User: The surface to cover on this target, a DUF4258 domain-containing protein from Candidatus Woesearchaeota, pairs a greasy strand face with helices rich in positive charge, plus a few polar loop residues. The binder is a nanobody, numbered sequentially along its chain.

Target sequence: MSLRDKILGSEHVRERMEQRNISEKDIDAALNGEEISLDNGSTLRVGEVGDRHPSVVGDDITDYTVFNMTHKELVRYKRKHGAK

Starting nanobody: QVQLQESGGGLVQAGGSLRLSCAASERTDSIYAMGWFRQGPGKEREFAAAIIWSGGSTYYADSVKGRFTISRDNDKNTVYLQMNSLKPDDTAVYYCAAGQDSYFPPEEFEEMYDYWGQGTQVTVSS

Predicted complex (target, then binder):
């Protein structure tokens, strides 16, 4: 089962997609996007669709969720956690 | 749809205390976490504190650790922020927020909070 199949098969993810106006195309953009490790062990995947950053977070042990990240939030997060 | 209403803001002298309350509307079906964000004059909104509804785990920004305490009343769908040893830098509009996602760090991204209050002003005079 692919990661995409896991994410798009989740009722939780589908609910969040509807609530947050996130399409399957947005999910594909996130899955092909930059991966960032979070302090809690999850992986954040950030897409780019125009000026939007649809994002997927989670790992193989936990389930996943999806949300829209702002560009300013992404820059702030990378600065806080990221830098090489 | 969840509606959040903050109360308890006001003017207080430095070193003083305030207790903020945030009540969710009559029914909230799947809130995972509730928290407080604040926006000071000319600043971007920042995380202050959050509590996980199940289990009661708490999270704090470094700037408020040891001074602020978040708590909840499950029966009333209400969270409280006890703010002690207030400083002028704590002056801000304080926003209550609620999120339904159980899979994200509650302190990391405000975009994961789906419901927001209108805010309550806290002003700390020197």
């Amino acid at each position: 089962m692919s990661l995409r199949d896991k994410i798009l098969g989740s009722e939780h993810v589908r609910e969040r997609m509807e609530q947050r106006n996130i399409s399957e195309k947005d999910i594909d953009a996130a899955l092909n996007g930059e991966e960032i490790s979070l302090d809690n062990g999850s992986t954040l995947r950030v897409g780019e669709v125009g000026d939007r950053h649809p994002s997927v977070v989670g790992d193989d042990i936990t389930d996943y969720t999806v949300f829209n990240m702002t560009h300013k939030e992404l820059v702030r997060y990378k600065r806080k956690h990221g830098a090489k | 749809q969840v509606q959040l209403q903050e109360s308890g803001g006001g003017l207080v002298q430095a070193g003083g205390s305030l207790r903020l309350s945030c009540a969710a509307s009559e029914r909230t079906d799947s809130i995972y976490a509730m928290g407080w964000f604040r926006q000071g004059p000319g600043k971007e909104r920042e995380f202050a504190a959050a509590i996980i509804w199940s289990g009661g785990s708490t999270y704090y920004a470094d700037s408020v650790k040891g001074r602020f305490t978040i708590s909840r009343d499950n029966d009333k769908n209400t969270v409280y922020l006890q703010m002690n040893s207030l400083k002028p830098d704590d002056t801000a509009v304080y926003y209550c927020a609620a999120g339904q996602d159980s899979y994200f760090p509650p302190e990391e991204f405000e975009e994961m909070y789906d419901y927001w209050g209108q805010g309550t002003q806290v002003t700390v005079s020197s």

Which residues matter there, and how firm is the evidence?

Expert: On the target, L38, L44, V57, F67 and M69 supply strand hydrophobics, and Y77 adds a helix aromatic. R16, R20, K72 and K80 bring positive charge, E73 a lone negative one, and T62 and D63 sit in a loop. Everything here, structures and outcomes alike, is computed from a model's view of the interface, not measured.

User: Take the starting design as the template. P105→Q, in CDR3: keep or toss, binding-wise?

Expert: Keep; predicted binding improves, and Q105 enters the template. The starting pose is too uncertain to say what P105 does, and Q105 itself has no lasting contact with the target. Perhaps losing proline's rigidity helps the loop settle, but the contacts don't show why.

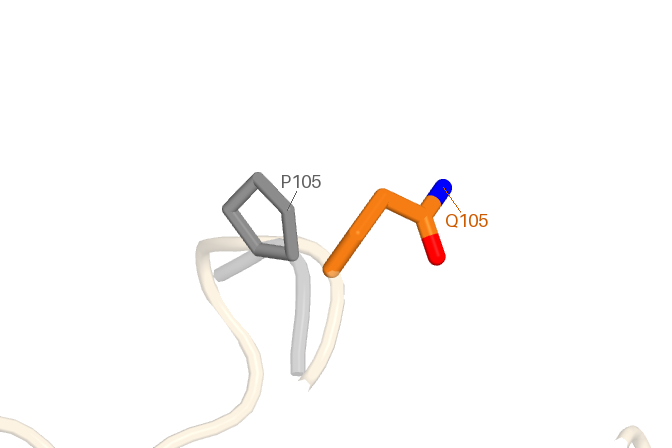
Close-up of P105→Q, with the old side chain gray, the new one orange and the old binder laid onto the new pose; no target residue is close enough to be drawn. Each close-up shows one of several predicted models, with close polar atoms joined by dashes; the text goes by what most predictions agree on, which may be fewer bonds.

User: True or false: Y103→H, Q105→P and E111→S, all in CDR3, together strengthen binding to the target.

Expert: False; predicted binding is essentially unchanged, so the template stays. S111 replaces a glutamate that sits near the target's E73, and it hydrogen-bonds with E73 and the backbone of N68. P105 gains contact with L38, but F104 loses L38 and L44, and Q100 loses its hydrogen bond to R16. Gains and losses may offset each other.

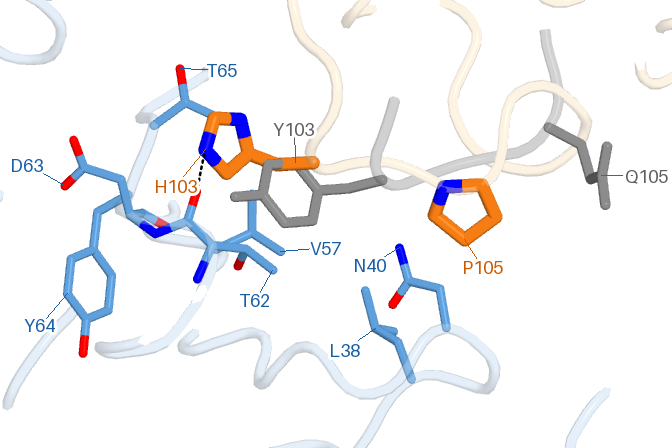
Close-up of Y103→H and Q105→P beside target residues L38, N40, V57, T62, D63, Y64 and T65.

User: Is the D29→S, Y103→H, Q105→P variant a poorer binder than the template? D29 is in CDR1, the others in CDR3.

Expert: Yes, a poorer binder by prediction, and it is dropped. In the template, Y103 rests against the target's V57, G58 and T65 and hydrogen-bonds to the backbone of D63, while D29 and Q105 have no lasting contact. The variant's pose is too uncertain to show what replaces this, so no single substitution can be blamed.

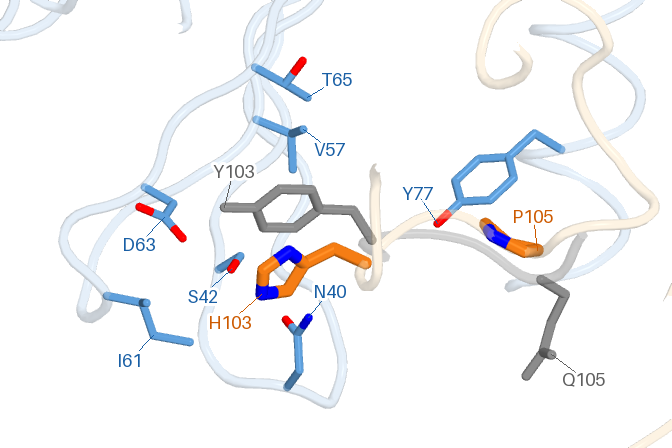
Close-up of Y103→H and Q105→P, the variant laid onto the template's pose, near target residues N40, S42, V57, I61, D63, T65 and Y77.

User: Does combining Y103→H, E111→S and M112→L in CDR3 reduce binding to the target?

Expert: No, it is predicted to increase it, and all three join the template. H103 keeps the hydrogen bond to the backbone of the target's D63 and now touches T62. S111 hydrogen-bonds with E73 and the backbone of N68, where E111 had set negative charge near negative charge. L112 still covers F67. Relief of that repulsion is a likely contributor, though the trio isn't separated.

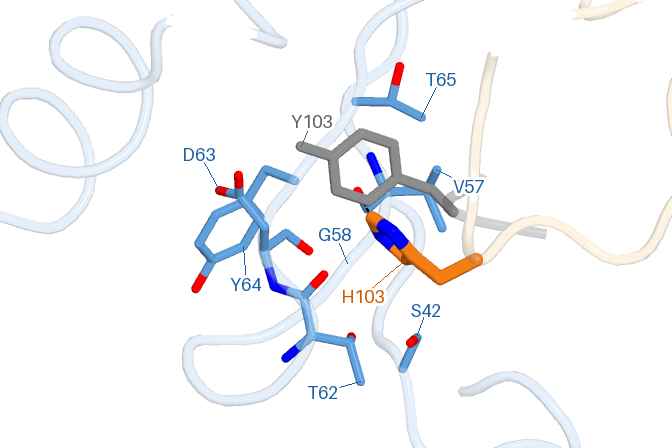
Close-up of Y103→H, the old binder laid onto the new pose, near target residues S42, V57, G58, T62, D63, Y64 and T65.

User: Q100→P, F109→L and E110→L, again in CDR3: keep or toss?

Expert: Toss; predicted binding worsens. Q100 hydrogen-bonds to the target's R16 and Q19, whereas P100 only touches R16. L109 stays on F67 and Y77 but trades M69 for E73. L110 keeps its backbone hydrogen bond to E73 and lays a greasy side chain against that charge. The lost polar contacts may contribute, but the three changes can't be told apart.

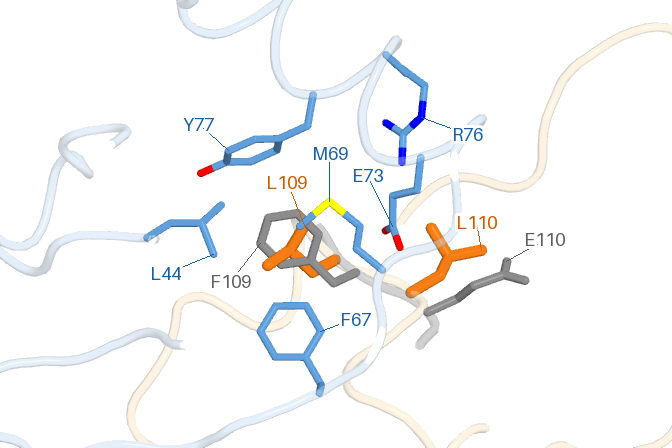
Close-up of F109→L and E110→L beside target residues L44, F67, M69, E73, R76 and Y77.

User: True or false: G55→S, in CDR2, strengthens binding to the target.

Expert: False; binding probably gets weaker, though this prediction is less certain. The template is kept. Neither G55 nor S55 has a lasting contact with the target. The one visible loss is elsewhere, E108's hydrogen bond to H81, and the contacts don't explain how position 55 would cause it.

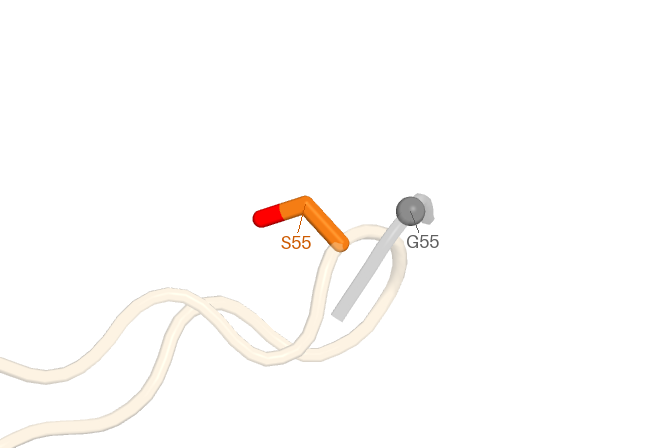
Close-up of G55→S, where no target residue is close enough to be drawn.

User: Is the D101→Q, F109→N, S111→T variant, changed at three CDR3 positions, a poorer binder than the template?

Expert: Yes, a far poorer one by prediction, so the template stands. There, D101 forms a salt bridge with the target's R20 and hydrogen bonds to H12 and T65, F109 covers F67, M69 and Y77, and S111 bonds with N68 and E73. The variant has no trustworthy pose. Giving up a charge and a large aromatic together plausibly hurts, but the shares are unknown.

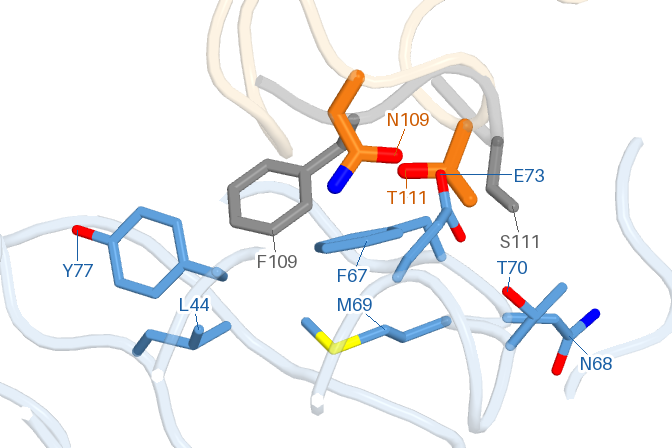
Close-up of F109→N and S111→T, the variant laid onto the template's pose, near target residues L44, F67, N68, M69, T70, E73 and Y77.

User: Does S111→H alone reduce binding to the target?

Expert: Yes, predicted binding falls, and S111 stays in the template. H111 keeps a hydrogen bond to the target's E73 but loses those to the backbone of N68 and from its own backbone to E73. D101 also loses H12, despite new hydrogen bonds from H103 to T62 and E108 to R76. Histidine's bulk may suit this spot less than small serine.

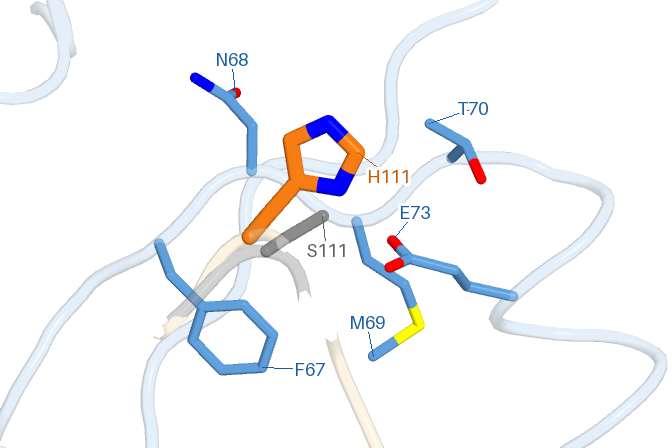
Close-up of S111→H beside target residues F67, N68, M69, T70 and E73.

User: E108→R, a charge reversal in CDR3: keep or toss?

Expert: Toss; binding is predicted to worsen. E108 forms a salt bridge with the target's K80, hydrogen-bonds to H81 and rests on Y77. R108 keeps Y77 and finds a new salt bridge with D39, but loses K80 and H81. Positive charge is probably a poor match beside K80.

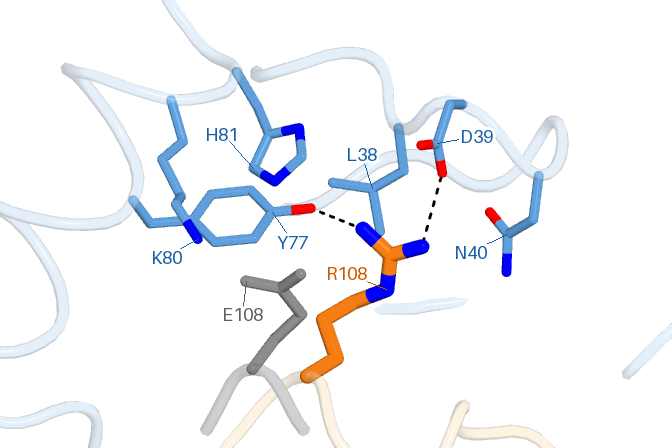
Close-up of E108→R beside target residues L38, D39, N40, Y77, K80 and H81.

User: True or false: E108→K, F109→N and S111→L, all in CDR3, together strengthen binding.

Expert: False; predicted binding gets far weaker, and the template is unchanged. At stake are E108's salt bridge with the target's K80, F109's cover over F67, M69 and Y77, and S111's hydrogen bonds with N68 and E73. The new pose is too uncertain to show what survives. Lysine facing K80 would be expected to repel, but the damage can't be divided among the three.

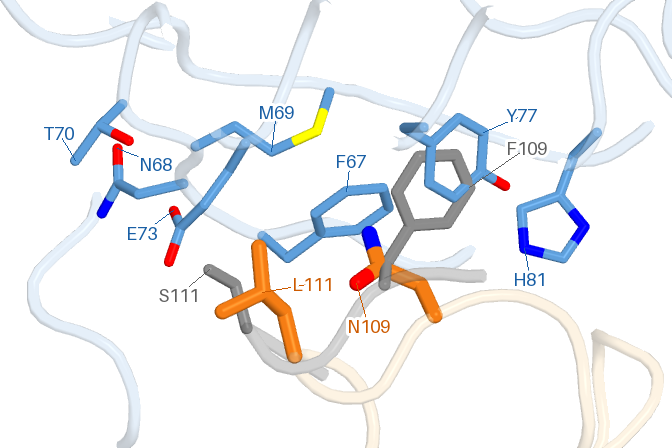
Close-up of F109→N and S111→L beside target residues F67, N68, M69, T70, E73, Y77 and H81.

User: Is the L112→F variant, a single CDR3 change, a poorer binder than the template?

Expert: Yes, a poorer binder by prediction, so L112 remains. Both side chains rest against the target's F67, so the listed contacts don't explain the drop. The larger ring may simply fit less well.

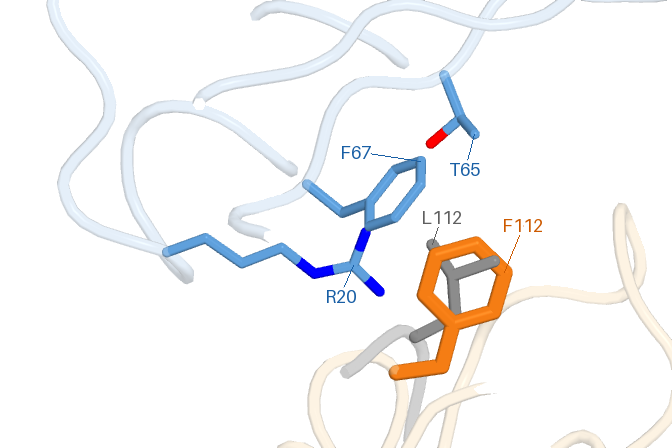
Close-up of L112→F beside target residues R20, T65 and F67.

User: Does D101→T, in CDR3, reduce binding to the target?

Expert: Yes, predicted binding falls, and D101 is retained. D101 has a salt bridge with the target's R20, hydrogen bonds to H12 and T65, and contact with T65's side chain. T101 holds none of these. An uncharged threonine cannot replace the salt bridge, which probably matters here.

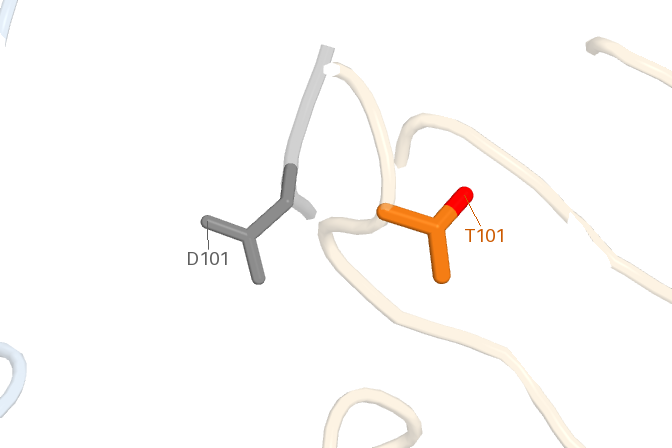
Close-up of D101→T, the old binder laid onto the new pose, with no target residue close enough to be drawn.

User: Q100→G, next door in CDR3: keep or toss?

Expert: Keep; predicted binding improves by a large margin, and G100 enters the template. Yet Q100's contacts with the target's R16 and Q19 vanish, and D101 loses its polar links to H12, R20 and T65. H103 gains a hydrogen bond to T62, which seems too little to account for the jump. Glycine's flexibility may let the loop settle better, but that is only an inference.

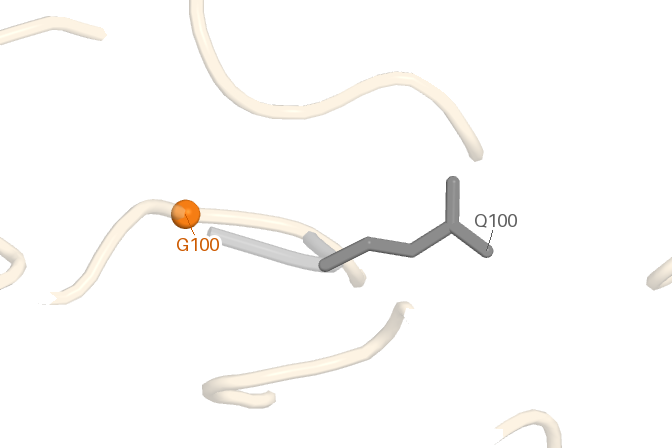
Close-up of Q100→G, the old binder laid onto the new pose, with no target residue close enough to be drawn.

User: True or false: E108→F, D114→G and Y115→K, all in CDR3, together strengthen binding to the target.

Expert: False; predicted binding gets far weaker, and the template stays. F108 covers the target's Y77, K80 and H81 but gives up E108's salt bridge with K80 and hydrogen bond to H81. G114 loses a salt bridge with R20 and a hydrogen bond to Q19, while Y115 had only a marginal touch on Q19. Losing two negative charges opposite basic residues likely hurts, though the split is unknown.

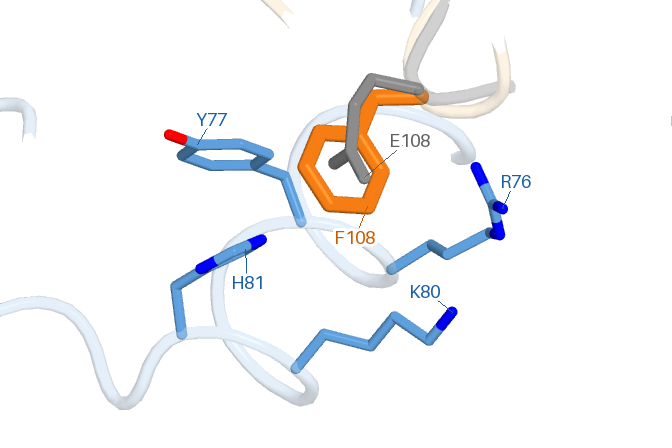
Close-up of E108→F beside target residues R76, Y77, K80 and H81.

User: Is the M34→V variant, changed in CDR1, a poorer binder than the template?

Expert: No, an equivalent binder by prediction, so the template is left as it is. Neither M34 nor V34 has a lasting contact with the target, which fits the lack of effect.

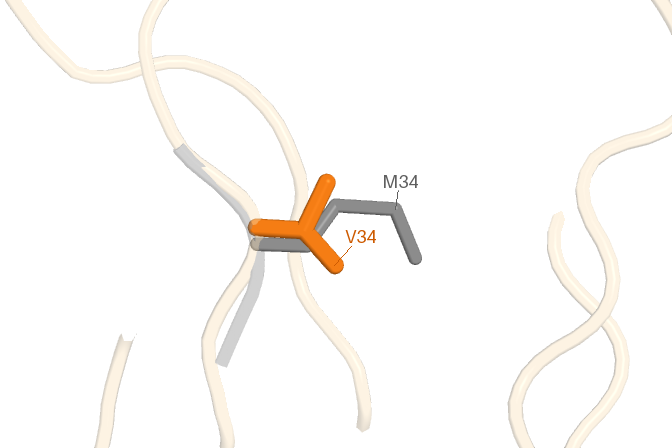
Close-up of M34→V, where no target residue is close enough to be drawn.

User: Does S111→N, in CDR3, reduce binding to the target?

Expert: Yes, it is predicted to reduce it, and S111 stays. N111 keeps the hydrogen bond to the backbone of the target's N68 but loses both links to E73, and E108 loses its salt bridge with K80. Asparagine is polar too, so polarity alone seems insufficient; its larger size may be the problem.

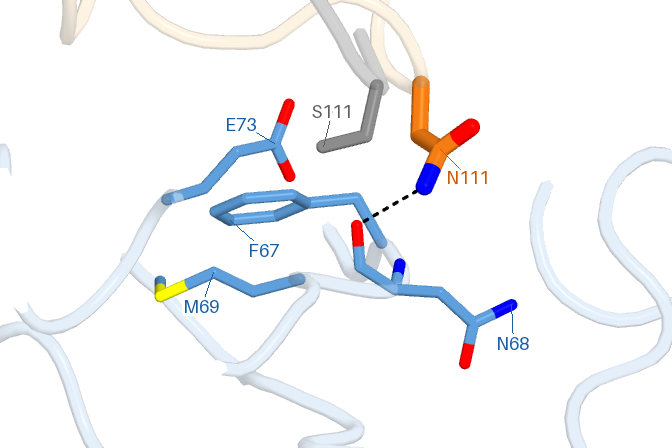
Close-up of S111→N beside target residues F67, N68, M69 and E73.

User: F104→Y, L112→V and Y115→R, all in CDR3: keep or toss?

Expert: Toss; binding is predicted to worsen greatly. F104 reaches the target's L38, L44, V57, F67 and Y77, while Y104 keeps only V57. V112 still touches F67, R115 touches nothing lasting, and E108 loses its salt bridge with K80. A hydroxyl in so greasy a pocket is a plausible cost, but the three changes came together.

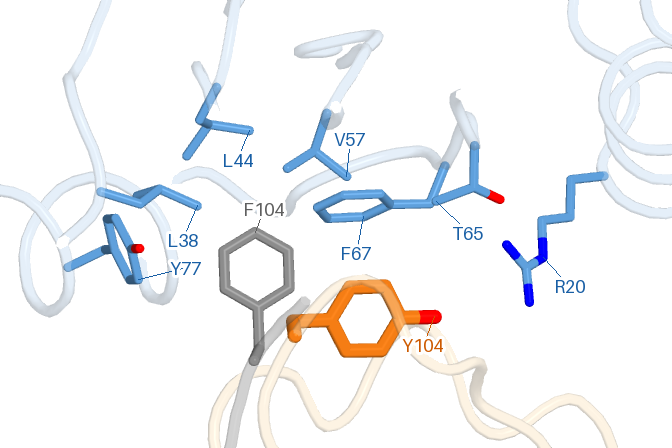
Close-up of F104→Y beside target residues R20, L38, L44, V57, T65, F67 and Y77.

User: So which design stands at the end?

Expert: The template carrying Q100→G, along with P105→Q, Y103→H, E111→S and M112→L, is predicted to bind far better than the start.

Final nanobody: QVQLQESGGGLVQAGGSLRLSCAASERTDSIYAMGWFRQGPGKEREFAAAIIWSGGSTYYADSVKGRFTISRDNDKNTVYLQMNSLKPDDTAVYYCAAGGDSHFQPEEFESLYDYWGQGTQVTVSS

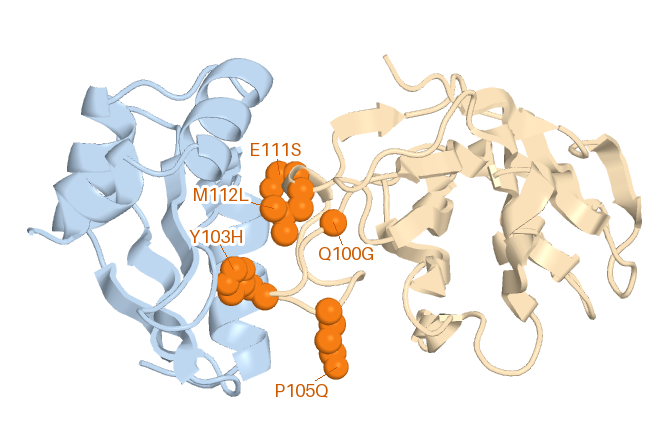
The whole final complex, target pale blue and binder pale orange, with side chains that differ from the start shown as orange spheres.

User: What, then, does this target want from a binder?

Expert: The predictions favor a CDR3 that is greasy in the middle and negative where the target is basic. Keep large aromatics at F104 and F109, over the target's L38, L44, V57, F67, M69 and Y77; every replacement there did worse, though always alongside other changes. At 112, leucine against F67 is favored over phenylalanine, and valine appeared only in a losing combination.

Keep E108 facing K80 and H81: arginine alone did worse, and lysine and phenylalanine failed in combinations. D114 opposite R20 looks worth keeping, on combined evidence only. D101 beat threonine, but that test preceded G100, after which its salt bridge is gone.

At 111, near E73 and N68, choose small, polar serine; histidine and asparagine each weakened predicted binding, and threonine and leucine lost in company. H103 suits the T62 and D63 loop in the final design, though its own effect was never isolated. G100 is strongly favored even without touching the target, so contact counts alone are a poor guide. Avoid positive charge beside K80, negative charge at 111 near E73, and polar swaps in the greasy core.